Designing a minibinder against bacterial acylphosphatase

Target sequence: MNSRRRVHVFIAGRVQGVFFRATTRAVAQQLGLTGWVRNLPDGRVEIVAEGPADAVERLLHWTKSGPEGALVTRADVREEPYRGEFSTFRVRG

Starting binder sequence: MEPEEYLLLFAAAFAGHGIPPKDKEKRKQLKELRIKKVKKKFSTKEQRREYYKFLKKILKERRDDFDKNEIKQLEDIIEFLKKSLQ

Folding the sequences together gives this model.
Amino acid sequence: MNSRRRVHVFIAGRVQGVFFRATTRAVAQQLGLTGWVRNLPDGRVEIVAEGPADAVERLLHWTKSGPEGALVTRADVREEPYRGEFSTFRVRG
Amino acid sequence: MEPEEYLLLFAAAFAGHGIPPKDKEKRKQLKELRIKKVKKKFSTKEQRREYYKFLKKILKERRDDFDKNEIKQLEDIIEFLKKSLQ
Repeated sequence: MNSRRRVHVFIAGRVQGVFFRATTRAVAQQLGLTGWVRNLPDGRVEIVAEGPADAVERLLHWTKSGPEGALVTRADVREEPYRGEFSTFRVRG
Repeated sequence: MEPEEYLLLFAAAFAGHGIPPKDKEKRKQLKELRIKKVKKKFSTKEQRREYYKFLKKILKERRDDFDKNEIKQLEDIIEFLKKSLQ
């Protein structure tokens, strides 16, 4: 019951311009996760996601590859305390 | 339609190298590859009609989710789908 997680993820590789953000939002919404995704100026994608532990694990698994056009070379995952601070999952930029 | 199914179709339509190459011929080849993948994934007119509606909706409602290069890729696919549906 109610094992809730929050993860903060940094994705490196050919991950901008390949719909990584939009597809992350779609996957997160399907999984019932909240949070956000954005492009970083250094070329990485940054994700914060909160929700059920199994849904978070499925999102993390998906980010290892991303959408078909992406080439993920590194994924840095940081566990953070759950805060319940988001009501939806959105793209931040 | 299942959101996961749309995600797979979305990903197939976006196949490419991220930042488009400066070489005009290479850009044309990548565009043709994306269209080929769309044709393969959406092989019937009904499937193409559904995808066309989805892409138009996404660009209308979620344009800010995409950068300039991504929008161009979606517009190319939309133009192909429109032609294929008459």

All structures and outcomes here come from computer prediction, and no binding was measured.

The binder's Pro3 has no steady target contact, while its Glu70 lies against the target's Gly17 and Phe19, hydrogen-bonds to the backbone of Val18 and Phe19, and forms a salt bridge with Arg21. What happens to binding with Pro3Ala and Glu70Arg?

Result: It likely drops sharply, and no reliable pose emerges. Arginine probably cannot accept those hydrogen bonds and would repel the target's Arg21, though Pro3Ala may contribute.

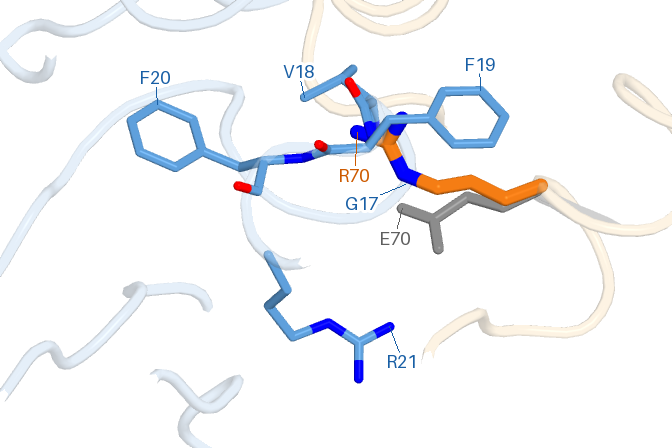
Glu70Arg overlaid on the baseline pose by target residues Gly17 to Arg21, with the old side chain gray, the new one orange and the target blue. Each close-up shows one of several predicted models, with close polar atoms joined by dashes; the text counts only contacts that most of the models share.

The next variant combines Leu7Phe, Ala15Gln and Glu70Arg. The binder's Leu7 grazes the target's Thr23 and Ala26, and its Ala15 rests on the target's Glu68. Is this predicted to improve on the baseline?

Result: No, it is a large step backward, again without a dependable pose. The shared Glu70Arg is the natural suspect, but it is never tested alone.

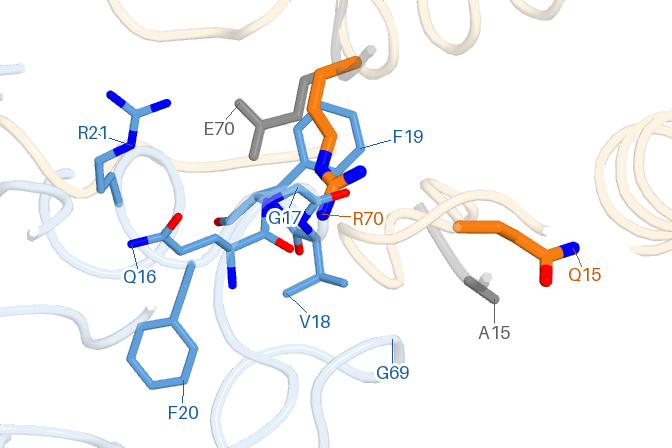
Glu70Arg and Ala15Gln overlaid on the baseline pose, with target residues Gln16 to Arg21 and Gly69.

The binder's His17, in a loop, only brushes the target's Arg14. Would His17Asn hurt the binder's grip?

Result: No, predicted binding holds about steady, and the baseline stays. Asn17 lightly touches the target's Arg14, Gly17 and Val18, while the binder's Phe10 leaves Phe19. One glancing polar residue seems to substitute for another.

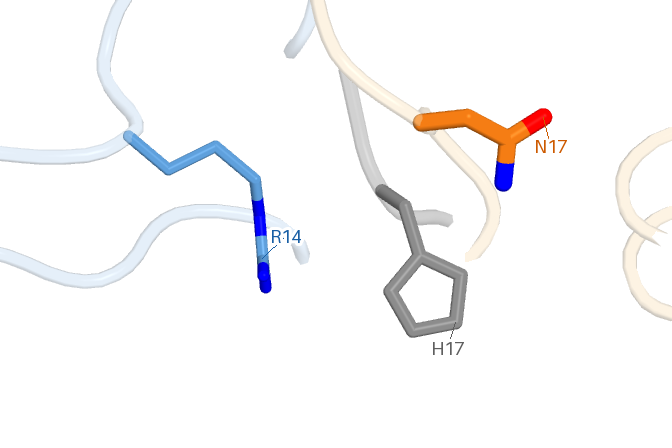
His17Asn beside the target's Arg14.

In the binder's first helix, Ala11 sits on the target's Pro67 and Ala12 grazes Glu68; the binder's Asn69 has no steady partner. Do Ala11Leu, Ala12Gly and Asn69Tyr together impair binding?

Result: No, predicted binding improves, and this becomes the baseline. Leu11 packs on the target's Phe19, which the binder's Phe10 and Phe14 leave. Gly12 makes a backbone-to-backbone hydrogen bond with the target's Gly69, while Tyr69 finds no steady contact. The binder's Met1, Leu8 and Leu9 gain the target's Gln30, Ala22 and Thr23, respectively. The helix may be settling closer, but no single change can take the credit.

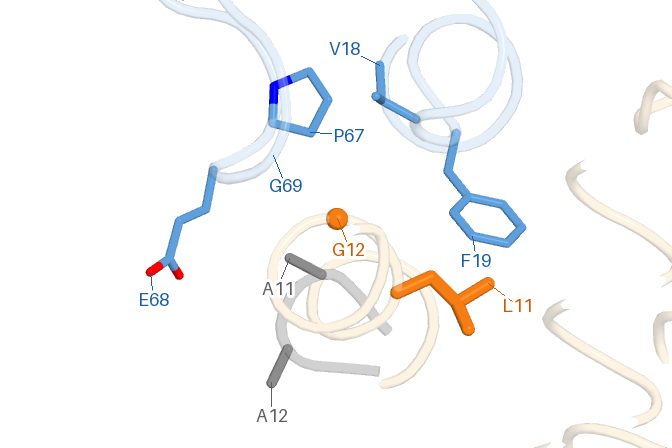
Ala12Gly and Ala11Leu near the target's Val18, Phe19 and Pro67 to Gly69, with the old binder overlaid on the new pose.

The binder's Leu8 now lies against the target's Ala22. What happens to binding with Leu8Ile?

Result: It likely stays put, so Leu8 remains. Ile8 reaches the target's Thr23 and Ala26 as well as Ala22, suggesting that either aliphatic shape suits this patch.

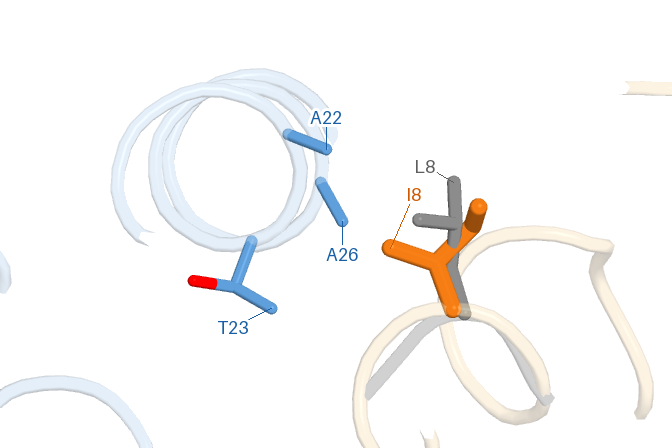
Leu8Ile with the target's Ala22, Thr23 and Ala26.

The binder's Leu11 covers the target's Phe19, and its Gly18 skims target residues Gln16 to Val18. Are Leu11Phe and Gly18His together predicted to be an improvement?

Result: No, a step backward. His18 packs on the target's Arg14, but Phe11 only grazes Phe19 and Glu68. The binder also loses its Gly12 hydrogen bond and the packing of Leu8 and Ala15. Added bulk at either position may push the helix away.

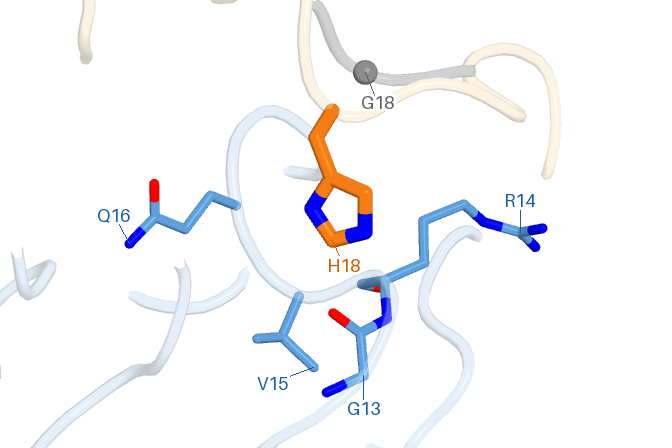
Gly18His by target residues Gly13 to Gln16, with the old binder overlaid on the new pose.

The binder's Phe66 and Leu74 both press on the target's Phe19, with Phe66 also on Ala22; its Glu2 has no steady contact. Would Glu2Ala, Phe66Leu and Leu74Glu hurt the grip?

Result: Yes, predicted binding weakens greatly. Ala2 stays unengaged. Leu66 and Glu74 still meet the target's Phe19, but the contact with Ala22 goes, and the binder's Gln73 leaves Phe19. A smaller side chain and a new charge probably make poorer surroundings for that hydrophobic ring.

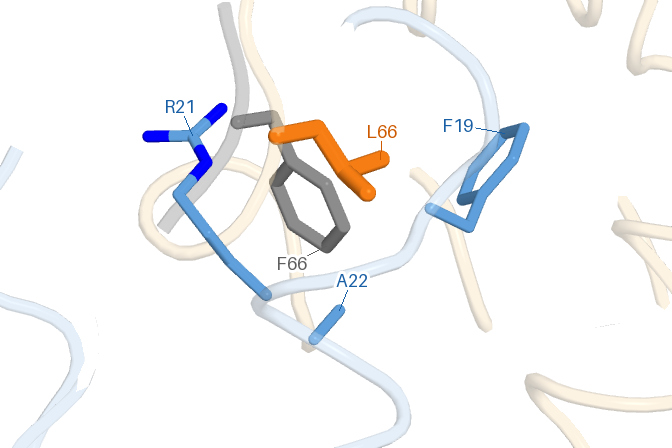
Phe66Leu with the target's Phe19, Arg21 and Ala22.

The binder's Glu5 just reaches the target's Ala26 and Gln29, and its Leu30 has no steady contact. Do Glu5Gln and Leu30Glu impair binding?

Result: No, binding is predicted to improve, and both changes enter the baseline. Gln5 hydrogen-bonds to the target's Gln29, while Glu30 remains unengaged. The binder's Tyr69 and Glu70 gain contacts with the target's Gly17, though its Asp67 loses a salt bridge to Arg21. A neutral amide may suit this uncharged patch, but the two changes are not separated.

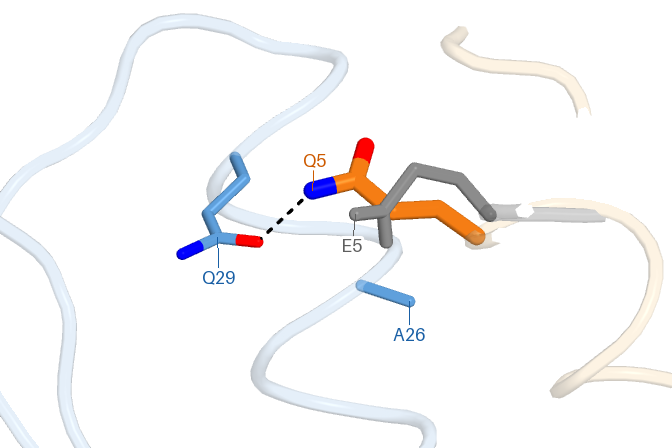
Glu5Gln with the target's Ala26 and Gln29.

The binder's Gly12 bonds through its backbone to the target's Gly69. What happens to binding with Gly12Ala?

Result: It likely goes down. Ala12 keeps the bond and adds packing on the target's Pro67, yet the binder's Tyr69 leaves the target's Gly17. Even a methyl group may disturb the fit where the backbones meet.

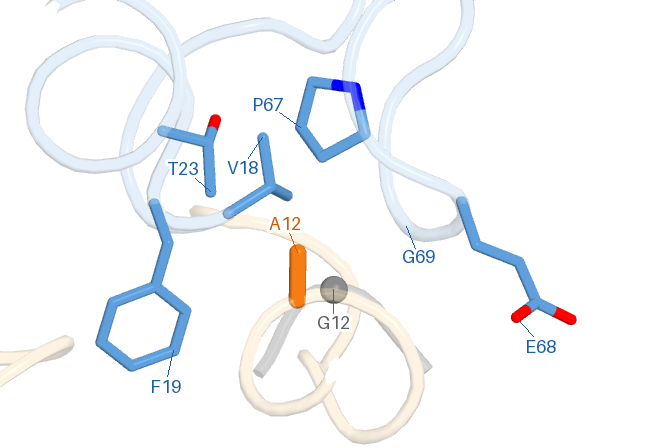
Gly12Ala among the target's Val18, Phe19, Thr23 and Pro67 to Gly69.

The binder's Arg62 sits near a like charge, the target's Arg25, and its Asp67 hydrogen-bonds to the backbone of the target's Gly17. Are Arg62Tyr and Asp67Gly predicted to beat the baseline?

Result: No, they set it back. Tyr62 packs on the target's Arg25, but Gly67 merely brushes Arg21, and the binder's Tyr69 loses Gly17. Losing the aspartate may outweigh any relief from repulsion.

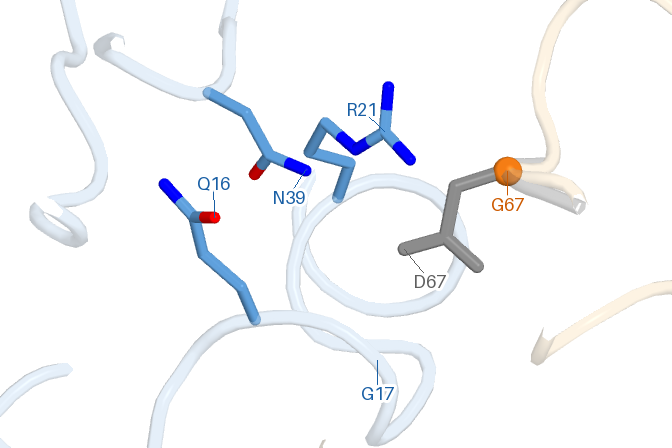
Asp67Gly near the target's Gln16, Gly17, Arg21 and Asn39.

The binder's Leu9 rests on the target's Thr23. Would Leu9Gln hurt the grip?

Result: No, binding should hold roughly steady in the model, and Leu9 stays. Gln9 makes no steady contact. The binder's Gln5 trades its hydrogen bond for packing on the target's Val27 and Gln30, which may compensate.

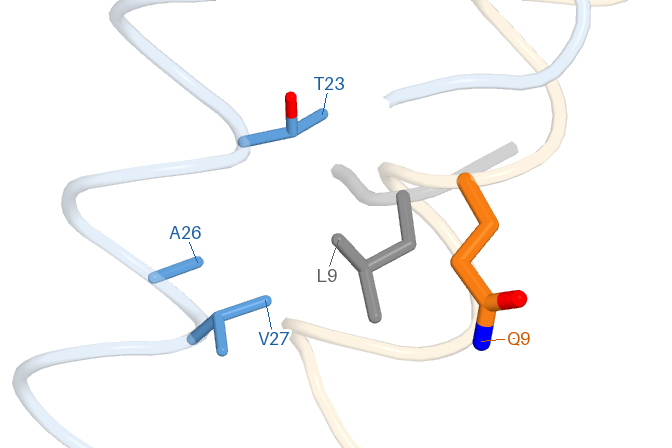
Leu9Gln with the target's Thr23, Ala26 and Val27.

The binder's Leu11 and Phe66 both contact the target's Phe19, and its Arg62 lies near the target's Arg25. Do Leu11Val, Arg62Ser and Phe66Ala impair binding?

Result: Yes, predicted binding is badly impaired, with no trustworthy pose. All three side chains shrink, plausibly stripping hydrophobic cover from the target's Phe19.

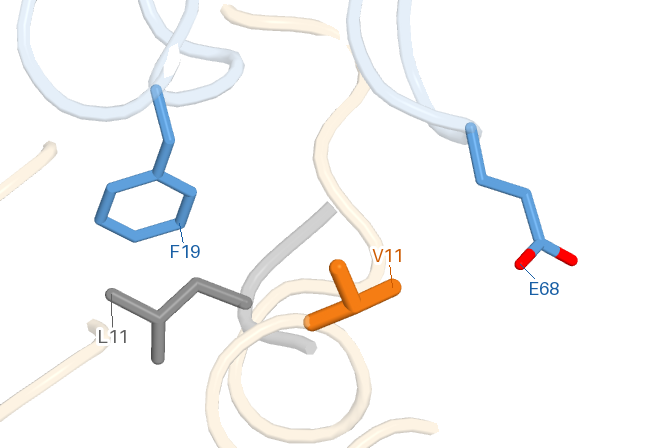
Leu11Val overlaid on the baseline pose, with the target's Phe19 and Glu68.

The binder's Leu8 touches the target's Ala22, and its Gly12 bonds to the target's Gly69. What happens to binding with Leu8Phe and Gly12Glu?

Result: It likely falls steeply. Phe8 only grazes the target's Trp62, and Glu12 its Glu68. The backbone bond disappears, along with contacts from the binder's Met1, Gln5 and Leu9. Crowding is a likely cause, perhaps worsened by neighboring negative charges.

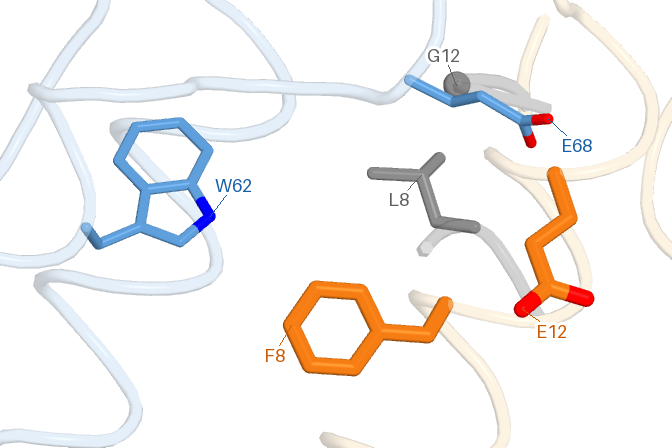
Leu8Phe and Gly12Glu by the target's Trp62 and Glu68, with the old binder overlaid on the new pose.

Leu11Tyr and Arg62Val replace binder residues that face the target's Phe19 and Arg25, respectively. Is this variant predicted to be an improvement?

Result: No, it is much worse. The pose shifts, Tyr11 just skims the target's Glu68, and Val62 has no steady partner. The binder's Phe14 returns to the target's Phe19, but its Met1, Gln5 and Leu8 lose contacts. As with phenylalanine, a ring may fit position 11 poorly.

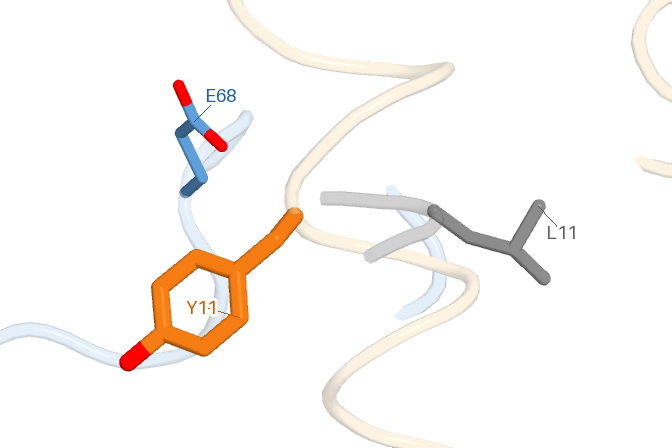
Leu11Tyr near the target's Glu68, with the old binder overlaid on the new pose.

The binder's Asp65 forms a salt bridge with the target's Arg25 and touches Val91; its Tyr69 lies on the target's Gly17. Would Asp65Ala and Tyr69Pro hurt the grip?

Result: Yes, modelled binding weakens severely. Ala65 keeps the target's Val91 and gains a backbone hydrogen bond to Arg21, but the salt bridge is gone. Pro69 hardly reaches the target's Gly17, and the binder's Glu70 loses its bond there. Both the missing charge and proline's strain on a helix could matter.

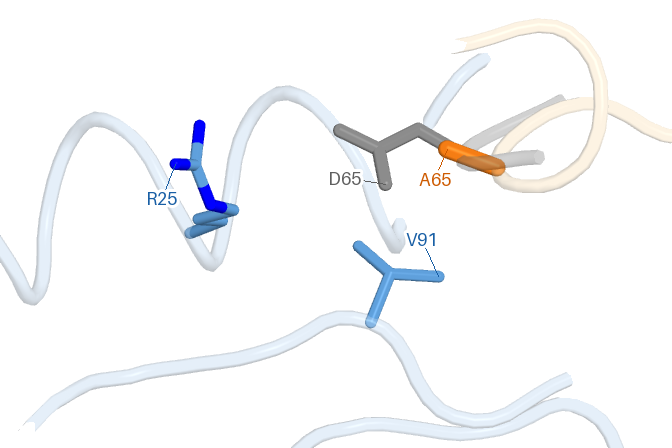
Asp65Ala with the target's Arg25 and Val91.

The binder's Gly12 meets the backbone of the target's Gly69, and its Leu74 meets the target's Phe19. Do Gly12Met and Leu74Tyr impair binding?

Result: Yes, heavily, according to the prediction. Tyr74 retains the target's Phe19, but the pose moves and Met12 only brushes Thr23, Trp62 and Glu68, without the backbone bond. This again suggests little room at position 12.

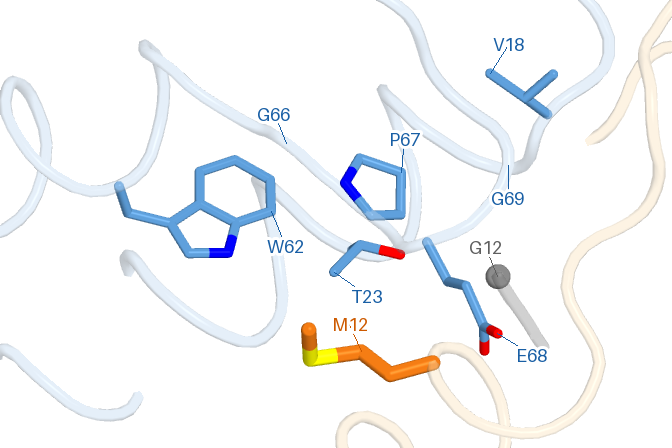
Gly12Met among the target's Val18, Thr23, Trp62 and Gly66 to Gly69.

The binder's His17 still grazes the target's Arg14. What happens to binding with His17Asn on the current baseline?

Result: It likely goes up, and Asn17 joins the baseline. It touches the target's Arg14 and Val18 only lightly. The binder's Asp67 regains its salt bridge to the target's Arg21, while its Gln5 loses the bond to Gln29. These contacts do not clearly explain the gain, but the earlier neutral outcome suggests that context matters.

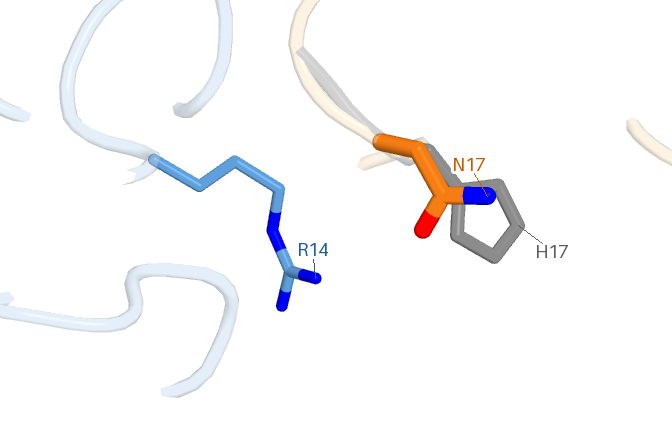
His17Asn next to the target's Arg14.

The binder's Leu11 packs on the target's Phe19, and its Asn17 skims Arg14 and Val18. Are Leu11Gly and Asn17Lys predicted to improve matters?

Result: No, this is a major setback. Gly11 scarcely touches the target's Phe19 and Gly69, and Lys17 grazes Arg14 and Gln16. The binder's Lys37 gains a salt bridge to the target's Glu68, but its Gly12 bond and Met1 and Leu9 contacts go. Lost packing and a positive charge near the target's Arg14 are both plausible causes.

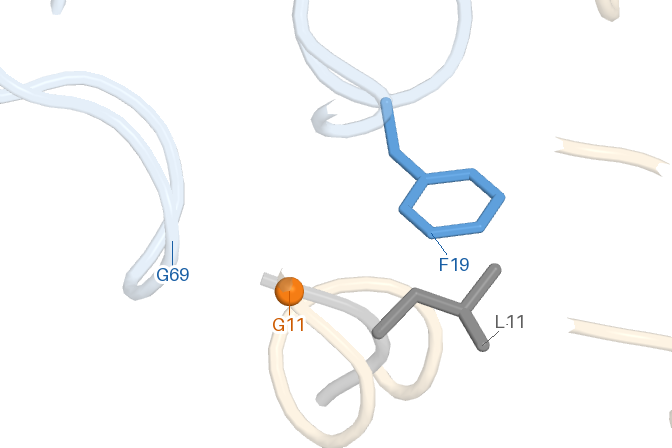
Leu11Gly by the target's Phe19 and Gly69, with the old binder overlaid on the new pose.

The binder's Met1 rests on the target's Gln30, its Gly18 skims the target's Arg14 and Gln16 to Val18, and its Phe66 covers Phe19 and Ala22. Would Met1Gln, Gly18Gln and Phe66Tyr hurt the grip?

Result: Yes, predicted binding weakens. Gln1 has no steady contact, Gln18 packs on the target's Arg14 and Gln16, and Tyr66 keeps both partners. The binder's Glu70 loses its bond to the target's Gly17. A side chain at position 18 may displace the loop, though the other changes could be responsible.

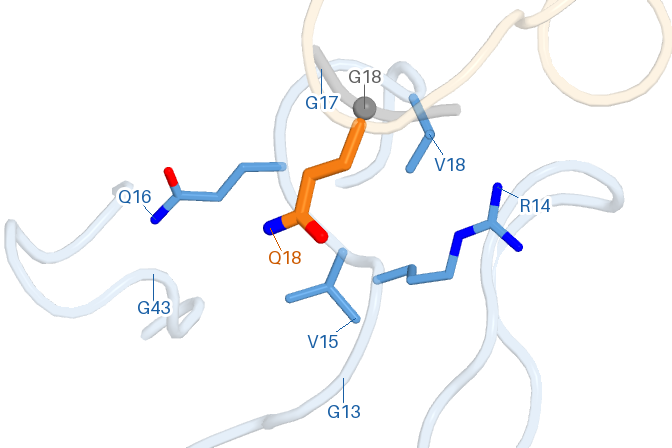
Gly18Gln with target residues Gly13 to Val18 and Gly43.

The best design carries Glu5Gln, Ala11Leu, Ala12Gly, His17Asn, Leu30Glu and Asn69Tyr. It is predicted to bind far better than the start, with a confidently modelled interface.

Final binder sequence: MEPEQYLLLFLGAFAGNGIPPKDKEKRKQEKELRIKKVKKKFSTKEQRREYYKFLKKILKERRDDFDKYEIKQLEDIIEFLKKSLQ

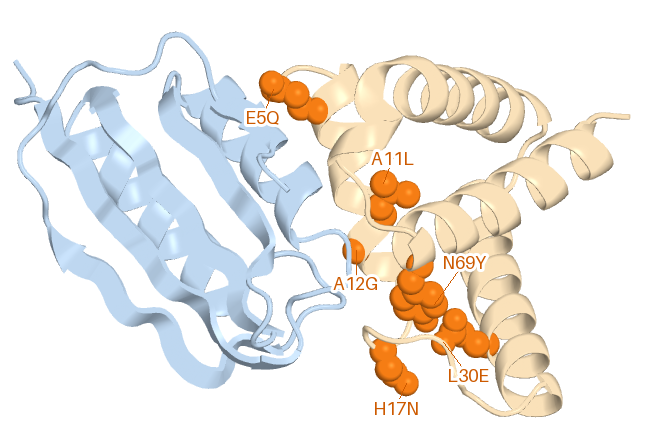
The final complex, with the target pale blue, the binder pale orange and side chains that differ from the start as orange spheres.

For this target, the predictions favor hydrophobic cover around its Phe19, supplied by the binder's Leu11, Phe66 and Leu74. They also favor acidic binder residues: Glu70 for the target's Gly17 to Phe19 backbone and Arg21, Asp67 for Arg21, and Asp65 for Arg25. Glycine is preferred at binder position 12, against the target's Gly69, and asparagine at 17 helps in the later design. Along the target's helix from Ala22 to Gln30, binder positions 8 and 9 tolerate some substitution, and Gln5 appears well suited.

The predictions argue against any side chain tried at binder position 12, rings or smaller residues at 11, bulk at 18, a smaller residue at 66, charge at 74, proline at 69, and giving up the acidic residues. Most of these warnings rest on combined changes, so only the one against alanine at 12 is isolated.